# Mutating a minibinder against RimM

The target is ribosome maturation factor RimM from Nitrospirales.

Target sequence: MLAPVLSPTSPTADSLVTIGRILKPFGVRGEVKVESLSDVPGRFEGLQTVYLTLPHEGATPRATTVTHVRKVTAGYLMKCSSFSTPEEATHFRGAWIQIPVSPELPRDPDTFYHFELIGLRVEDPDGQEMGTVEEILEYPQHHVLVVRNQEAEFLIPANRRTIENVDLDNQCLHVASKEWWDISHAL

Starting binder sequence: MKKPKPKTKKQKELFELIERFIKKQEAFIDEFAQDLKSMSKEERFETELNIMVDGFIRFLKKNKPDFPYKKFLDDIRRYIAYLLSIR

Predicted starting complex, target first:
Amino acid sequence: MLAPVLSPTSPTADSLVTIGRILKPFGVRGEVKVESLSDVPGRFEGLQTVYLTLPHEGATPRATTVTHVRKVTAGYLMKCSSFSTPEEATHFRGAWIQIPVSPELPRDPDTFYHFELIGLRVEDPDGQEMGTVEEILEYPQHHVLVVRNQEAEFLIPANRRTIENVDLDNQCLHVASKEWWDISHAL
Amino acid sequence: MKKPKPKTKKQKELFELIERFIKKQEAFIDEFAQDLKSMSKEERFETELNIMVDGFIRFLKKNKPDFPYKKFLDDIRRYIAYLLSIR
Repeated sequence: MLAPVLSPTSPTADSLVTIGRILKPFGVRGEVKVESLSDVPGRFEGLQTVYLTLPHEGATPRATTVTHVRKVTAGYLMKCSSFSTPEEATHFRGAWIQIPVSPELPRDPDTFYHFELIGLRVEDPDGQEMGTVEEILEYPQHHVLVVRNQEAEFLIPANRRTIENVDLDNQCLHVASKEWWDISHAL
Repeated sequence: MKKPKPKTKKQKELFELIERFIKKQEAFIDEFAQDLKSMSKEERFETELNIMVDGFIRFLKKNKPDFPYKKFLDDIRRYIAYLLSIR
């Protein structure tokens, strides 16, 4: 049996429902103050993955992991893996917070949603850990994984030639080649 | 496509840095290009250009954080487009 084919899929706007909005950065640890637009009890407390969509034309949803959320008097304080400082969080001021309309989104065989890939541990062909998938860059019909660790950042094309296996059970992604774009080091 | 000529010392240094960056990324560019075969020539070129520009800007932010890249976005894009066009 051949390894699964990787083809990251981003949900369309029709497949997402808006549950809130980022109002402003809060504190020094990269938390943001969130306005709830949902009447569902416990909606925010149970979040794992959400989509953030900047409030301008042409913005596409960007998947991120909710690492912490807590209730406050007029909404929530939320921390996402996509930003860790107030400066980074400021770029998301006004962003819509969205989740899938259905708990299970339709997808083609051998494809993965962005939220399934964000957070995966990445290993090279020798089994050495390269870092974690922190972003997915979207281009027409093509995607690039941004993989980071404390010392390096790699851009890895997400396709059948570069990805050997995606193991969602163990939360690990295996790259098929050592040819990756290390953009963290001097030329 | 005509080779852009630097008008200032800072532009010359920028173009030289872009040349080294793109040369180092040949394997990545080749791998990415294999996935674009279903696109028209114009769409392929535009997509390749966009990812190379994004990658170079990420490289600059990491390695040259004080460089005012926003003032040079057109220069960066034009020069990368030239380099891709002669590959």

All structures and binding effects described here are computed predictions, not measurements.

## Step 1: M39->L

Q: What does M39->L do in the binder's loop?

A: It is predicted to be neutral. Methionine rests against target P140, whereas the shorter leucine only grazes P140 and Q141, suggesting that this packing contributes little. The starting design remains the parent sequence, the best so far.

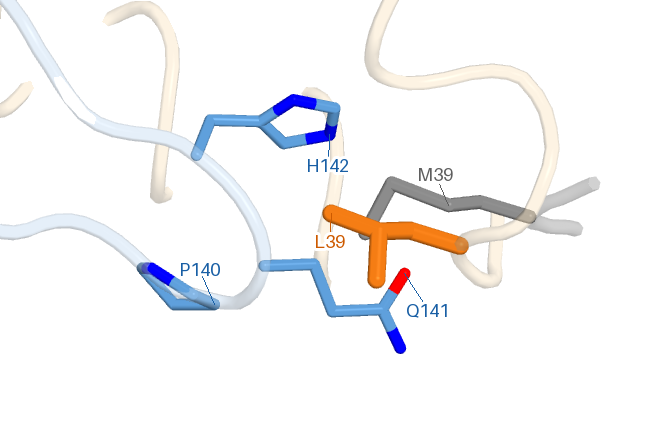
M39->L, with the old side chain in gray, the new one in orange and target P140, Q141 and H142 in blue. Dashes in these pictures mark polar contacts in a single prediction; the discussion ignores those that don't recur across predictions.

## Step 2: K24->Y + M52->I

Q: How does the binder fare with K24->Y + M52->I, in helices 1 and 2 respectively?

A: Predicted affinity is about the same, so neither is kept. Binder Y24 retains lysine's contact with target L187 and adds H185, while I52 meets target W181 as methionine does. Binder F28 also reaches target W180, but the extra contacts bring no evident advantage.

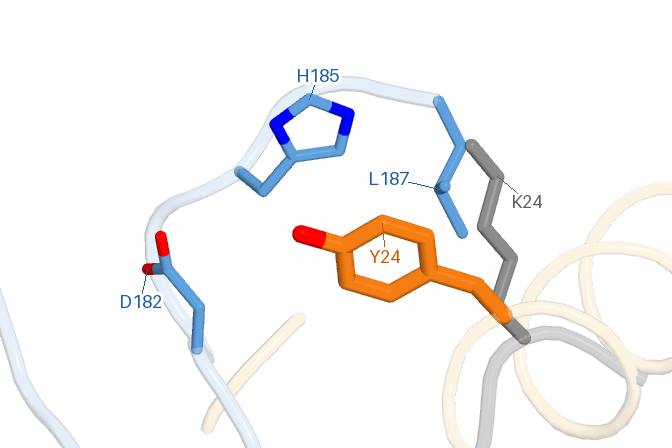
K24->Y beside target D182, H185 and L187.

## Step 3: K24->M + D35->L

Q: What follows when K24->M + D35->L makes two charged positions in helix 1 hydrophobic?

A: The pair is predicted to be strongly deleterious and is dropped. In the parent sequence, K24 touches target L187, and D35 hydrogen-bonds to target N159 and, through backbone, H142. The variant cannot be placed reliably on the target. Losing aspartate's polar side chain is a plausible cause, though neither mutation is tested alone.

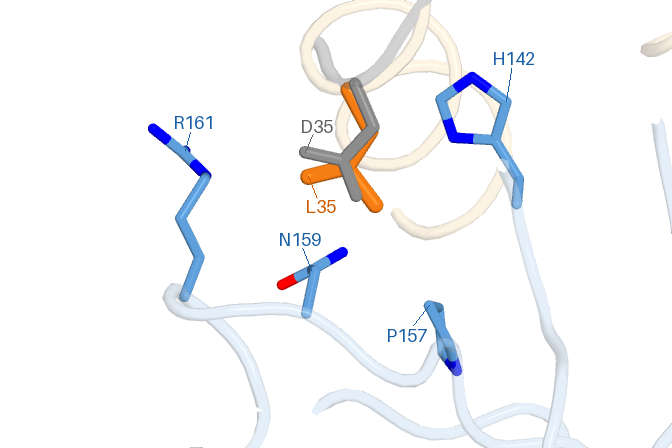
D35->L, overlaid on the earlier design's pose, with target H142, P157, N159 and R161.

## Step 4: F32->S + L36->N

Q: What is the effect of F32->S + L36->N, which makes helix 1 more polar?

A: It is predicted to be harmless, and the parent sequence stands. Binder F32 lies against target Y139, H142 and V144, whereas S32 makes only a backbone hydrogen bond with H142. Binder N36 gives up leucine's contact with target H142 and skims Q141. Elsewhere, binder D35 loses target H142, but binder T47 gains it and M39 reaches target Q141, which may compensate.

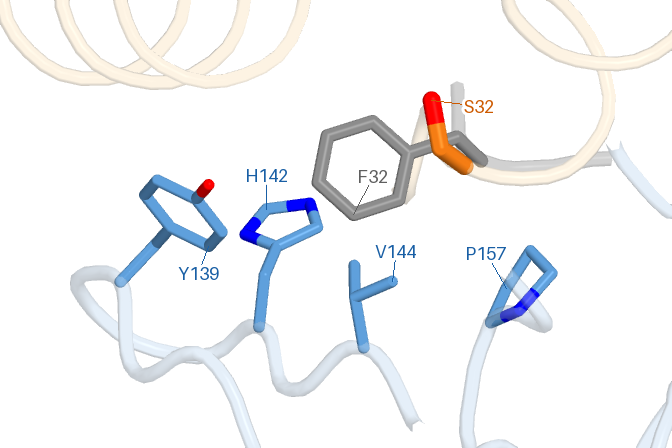
F32->S among target Y139, H142, V144 and P157.

## Step 5: F28->Y

Q: Does the hydroxyl added to helix 1 by F28->Y matter?

A: Yes, predicted affinity is much higher, and this variant becomes the parent sequence. Either ring sits against target L155, P157 and W181, so the direct contacts do not explain the gain. Nearby adjustments may contribute: binder D35 exchanges its backbone hydrogen bond with target H142 for a side-chain one, I51 reaches target H142, and D54 settles against target Y139. Binder F32 and L36 lose target Y139 and H142, respectively.

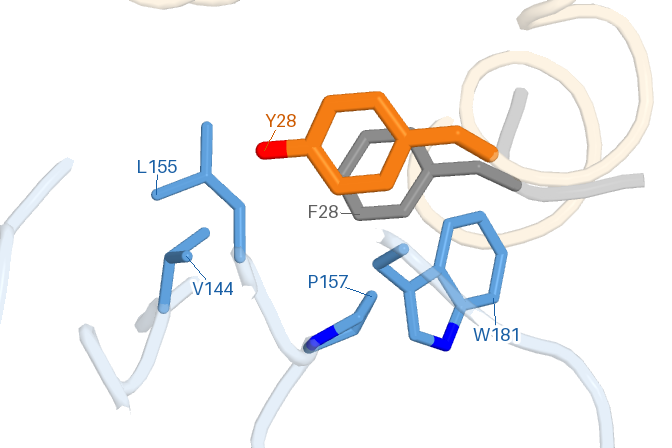
F28->Y with target V144, L155, P157 and W181.

## Step 6: A27->M + I51->N

Q: How does A27->M + I51->N, one mutation in each helix, change things?

A: It is predicted to be very harmful, leaving no dependable model of the complex, and is discarded. Binder A27 has no stable target contact, while I51 leans on target Y139 and H142. A polar amide probably suits those rings poorly, although M27 may share the blame.

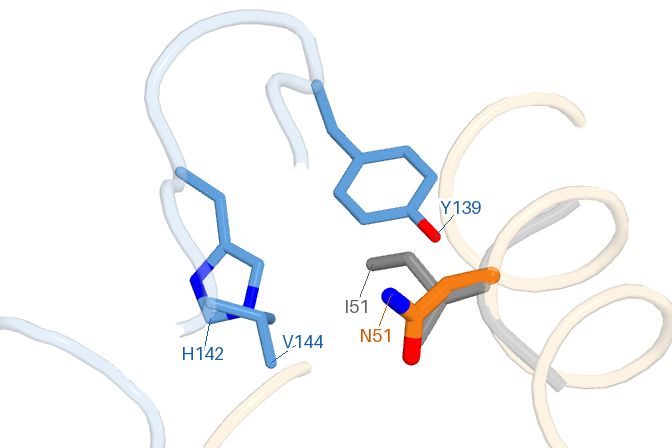
I51->N, superimposed on the earlier design's pose, with target Y139, H142 and V144.

## Step 7: R20->L + D35->N

Q: What happens when R20->L + D35->N removes opposite charges from helix 1?

A: Predicted affinity is far lower, so the parent sequence stays. Binder position 20 touches target L187 either way. Binder D35 hydrogen-bonds to target H142 and N159 and forms a salt bridge with R161, whereas N35 only hydrogen-bonds to R161. Binder E31 and Q34 also lose hydrogen bonds to that arginine. Together with step 3, this suggests that the carboxylate matters, without isolating it.

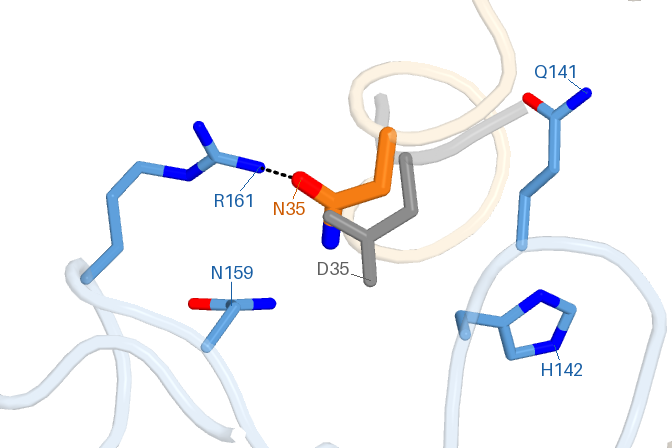
D35->N near target Q141, H142, N159 and R161.

## Step 8: K24->F + F59->M

Q: What comes of K24->F + F59->M, adding a ring to helix 1 and removing one from helix 2?

A: A strongly deleterious effect is predicted, and both are left behind. Binder K24 and F59 each contact A186 and L187 at the target's C-terminus. The variant has no trustworthy bound structure, so contacts cannot show which mutation is responsible.

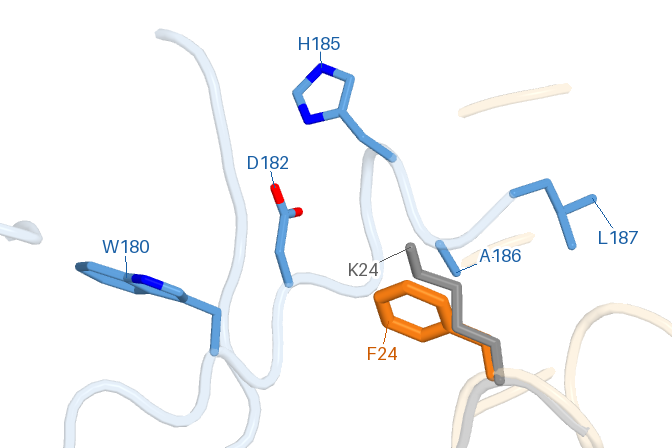
K24->F, placed on the earlier design's pose, with target W180, D182, H185, A186 and L187.

## Step 9: M39->Y

Q: How does the binder's loop respond to M39->Y?

A: The mutation is predicted to be very harmful and is not retained. Tyrosine leaves target P140 for Q141, hydrogen-bonding to its backbone. Binder Q25, Y28 and F32 gain contacts, but E31 loses target P157, N159 and T162. Since leucine is tolerated here, the bulkier ring may shift helix 1 unfavorably.

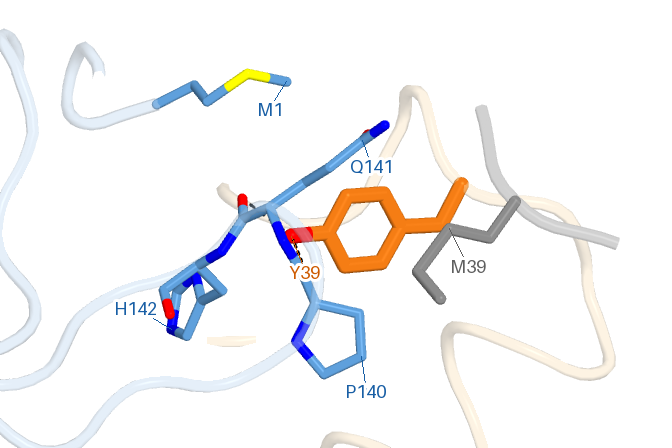
M39->Y with target M1, P140, Q141 and H142.

## Step 10: E31->Y + F32->N

Q: What do the adjacent helix 1 mutations E31->Y + F32->N do?

A: They leave predicted affinity much lower and are rejected. In the parent sequence, E31 engages target P157, N159, R161 and T162, including a salt bridge to the arginine, while F32 touches target H142. No reliable binding mode emerges for the variant. Position 32 accepts serine in step 4, making the large, uncharged Y31 the likelier cause.

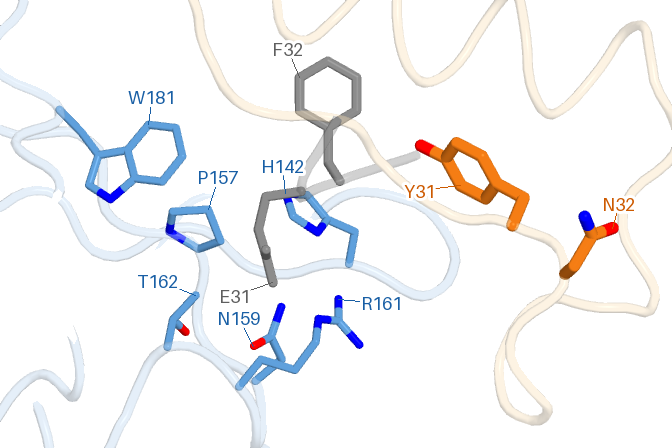
E31->Y + F32->N, overlaid on the earlier design's pose, with target H142, P157, N159, R161, T162 and W181.

## Step 11: I51->V + K62->L

Q: Where does I51->V + K62->L, in helix 2, leave the binder?

A: The pair is predicted to be neutral and is not carried forward. The smaller V51 keeps target Y139 but loses H142, and binder position 62 moves from target S184 to E153. Neither lost contact appears essential.

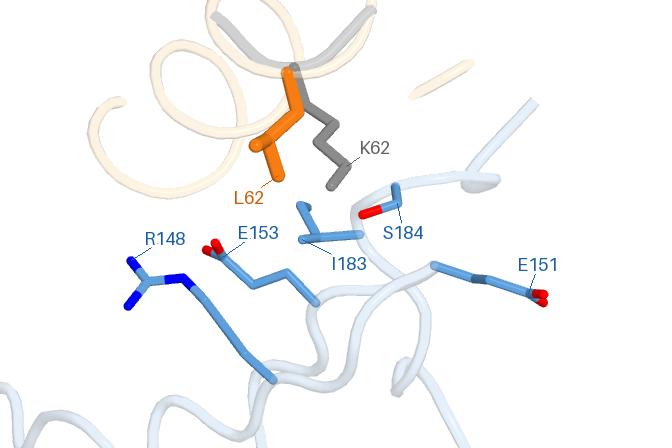
K62->L beside target R148, E151, E153, I183 and S184.

## Step 12: E31->N + F32->M

Q: How does E31->N + F32->M in helix 1 compare with the parent sequence?

A: It is predicted to be beneficial, and both mutations join Y28 in the parent sequence. Binder N31 gives up the salt bridge but hydrogen-bonds to target N159, R161, T162 and E179. An amide both donates and accepts hydrogen bonds, which may suit this patch of mixed charge. Binder M32 keeps the contact with target H142, while Y28 gains a hydrogen bond to that histidine and trades target L155 for W180. The credit belongs to the pair.

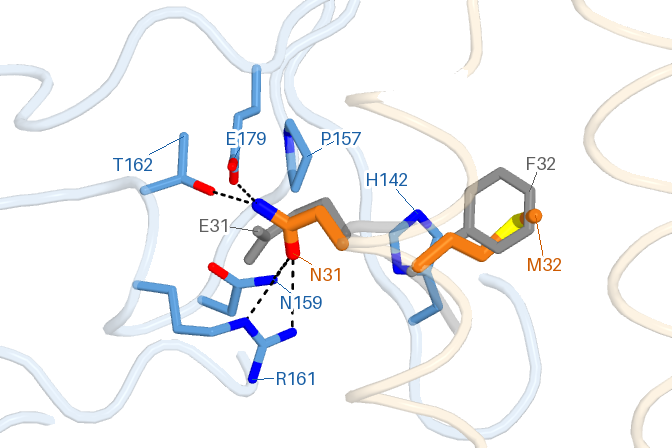
E31->N + F32->M, with the old binder overlaid on the new pose, near target H142, P157, N159, R161, T162 and E179.

## Step 13: M52->Y + D54->P

Q: What results from M52->Y + D54->P in helix 2?

A: Predicted affinity is far lower, and the parent sequence is unchanged. Binder M52 contacts target W181, and D54 hydrogen-bonds to target Y139; the variant's placement is uncertain. Proline cannot make that bond and probably disrupts the helix, though tyrosine's bulk could also contribute.

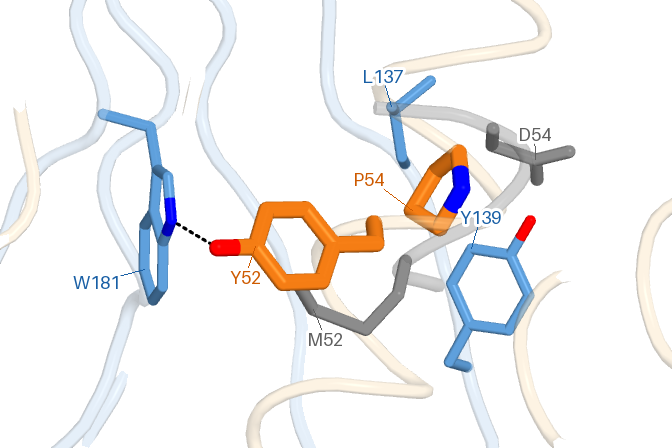
M52->Y + D54->P with target L137, Y139 and W181.

## Step 14: A27->L + F59->Y

Q: What does enlarging a side chain in each helix, through A27->L + F59->Y, do?

A: It is predicted to be deleterious and is set aside. Binder A27 brushes target E179, while L27 finds no lasting partner. Binder Y59 keeps target L187 but exchanges I183 for A186. Meanwhile, binder N31 loses its contact with target P157, its hydrogen bond to N159 and its backbone bond with R161, which may explain the decline.

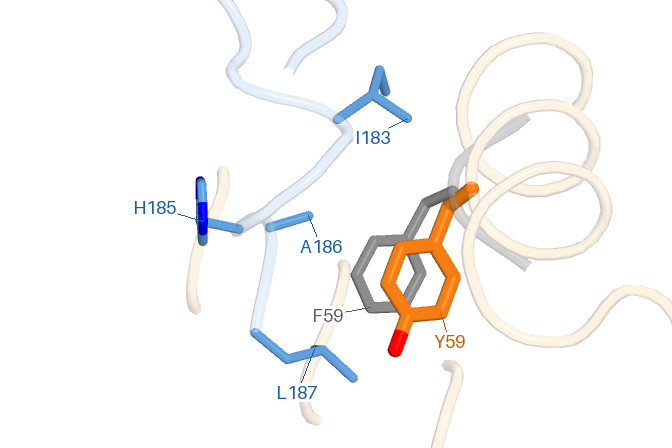
F59->Y among target I183, H185, A186 and L187.

## Step 15: I51->V + G55->F

Q: What happens when I51->V + G55->F redistributes bulk along helix 2?

A: The pair is predicted to be helpful and is kept. Binder G55 scarcely reaches target L155 and W181, whereas F55 lies against target V144 and L155, plausibly filling a hydrophobic gap. Binder V51 again holds only target Y139; binder N31 loses target E179, and M52 loses target W181. Valine's part in the neutral step 11 points toward phenylalanine, but neither is isolated, and valine may make room for the ring.

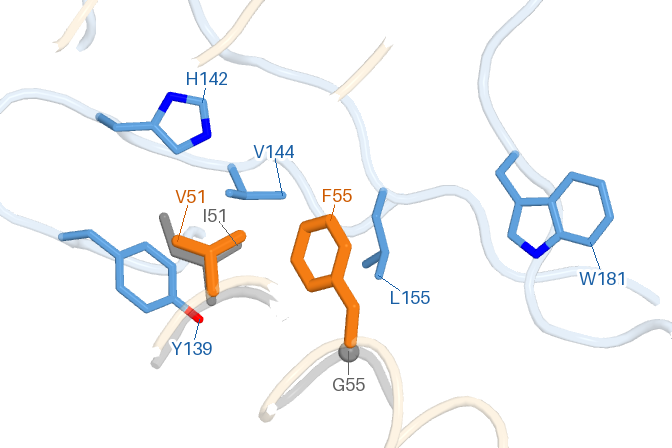
I51->V + G55->F with target Y139, H142, V144, L155 and W181.

## F28->Y + E31->N + F32->M + I51->V + G55->F

The best design overall combines these mutations, and its predicted affinity is much higher than the starting binder's, with a confidently modelled interface.

Final binder sequence: MKKPKPKTKKQKELFELIERFIKKQEAYIDNMAQDLKSMSKEERFETELNVMVDFFIRFLKKNKPDFPYKKFLDDIRRYIAYLLSIR

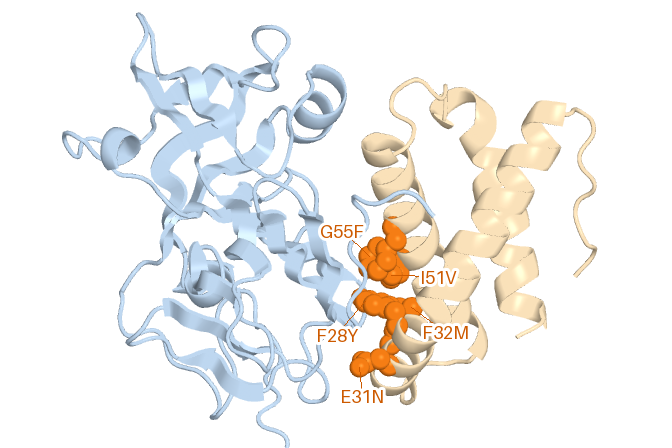
The whole final complex, with the target in pale blue, the binder in pale orange and side chains that differ from the start as orange spheres.

On binder helix 1, the predictions favor tyrosine at 28, which hydrogen-bonds to target H142 and nestles against I156, P157 and W180. They also favor short polar side chains facing the target's N159 and R161: asparagine at 31, introduced with methionine at 32, and negatively charged aspartate at 35.

On helix 2, they favor a small hydrophobic residue at 51 against target Y139, paired with phenylalanine at 55 over target V144 and L155. Binder D54 hydrogen-bonds to target Y139, F59 covers target L187, and R58, never varied, forms salt bridges with target E135 and E153.

The predictions argue against tyrosine at binder position 39. Less certainly, because the evidence comes from paired mutations, they disfavor replacing D35 or F59, a bulky ring at 31, a polar residue at 51 and proline within helix 2.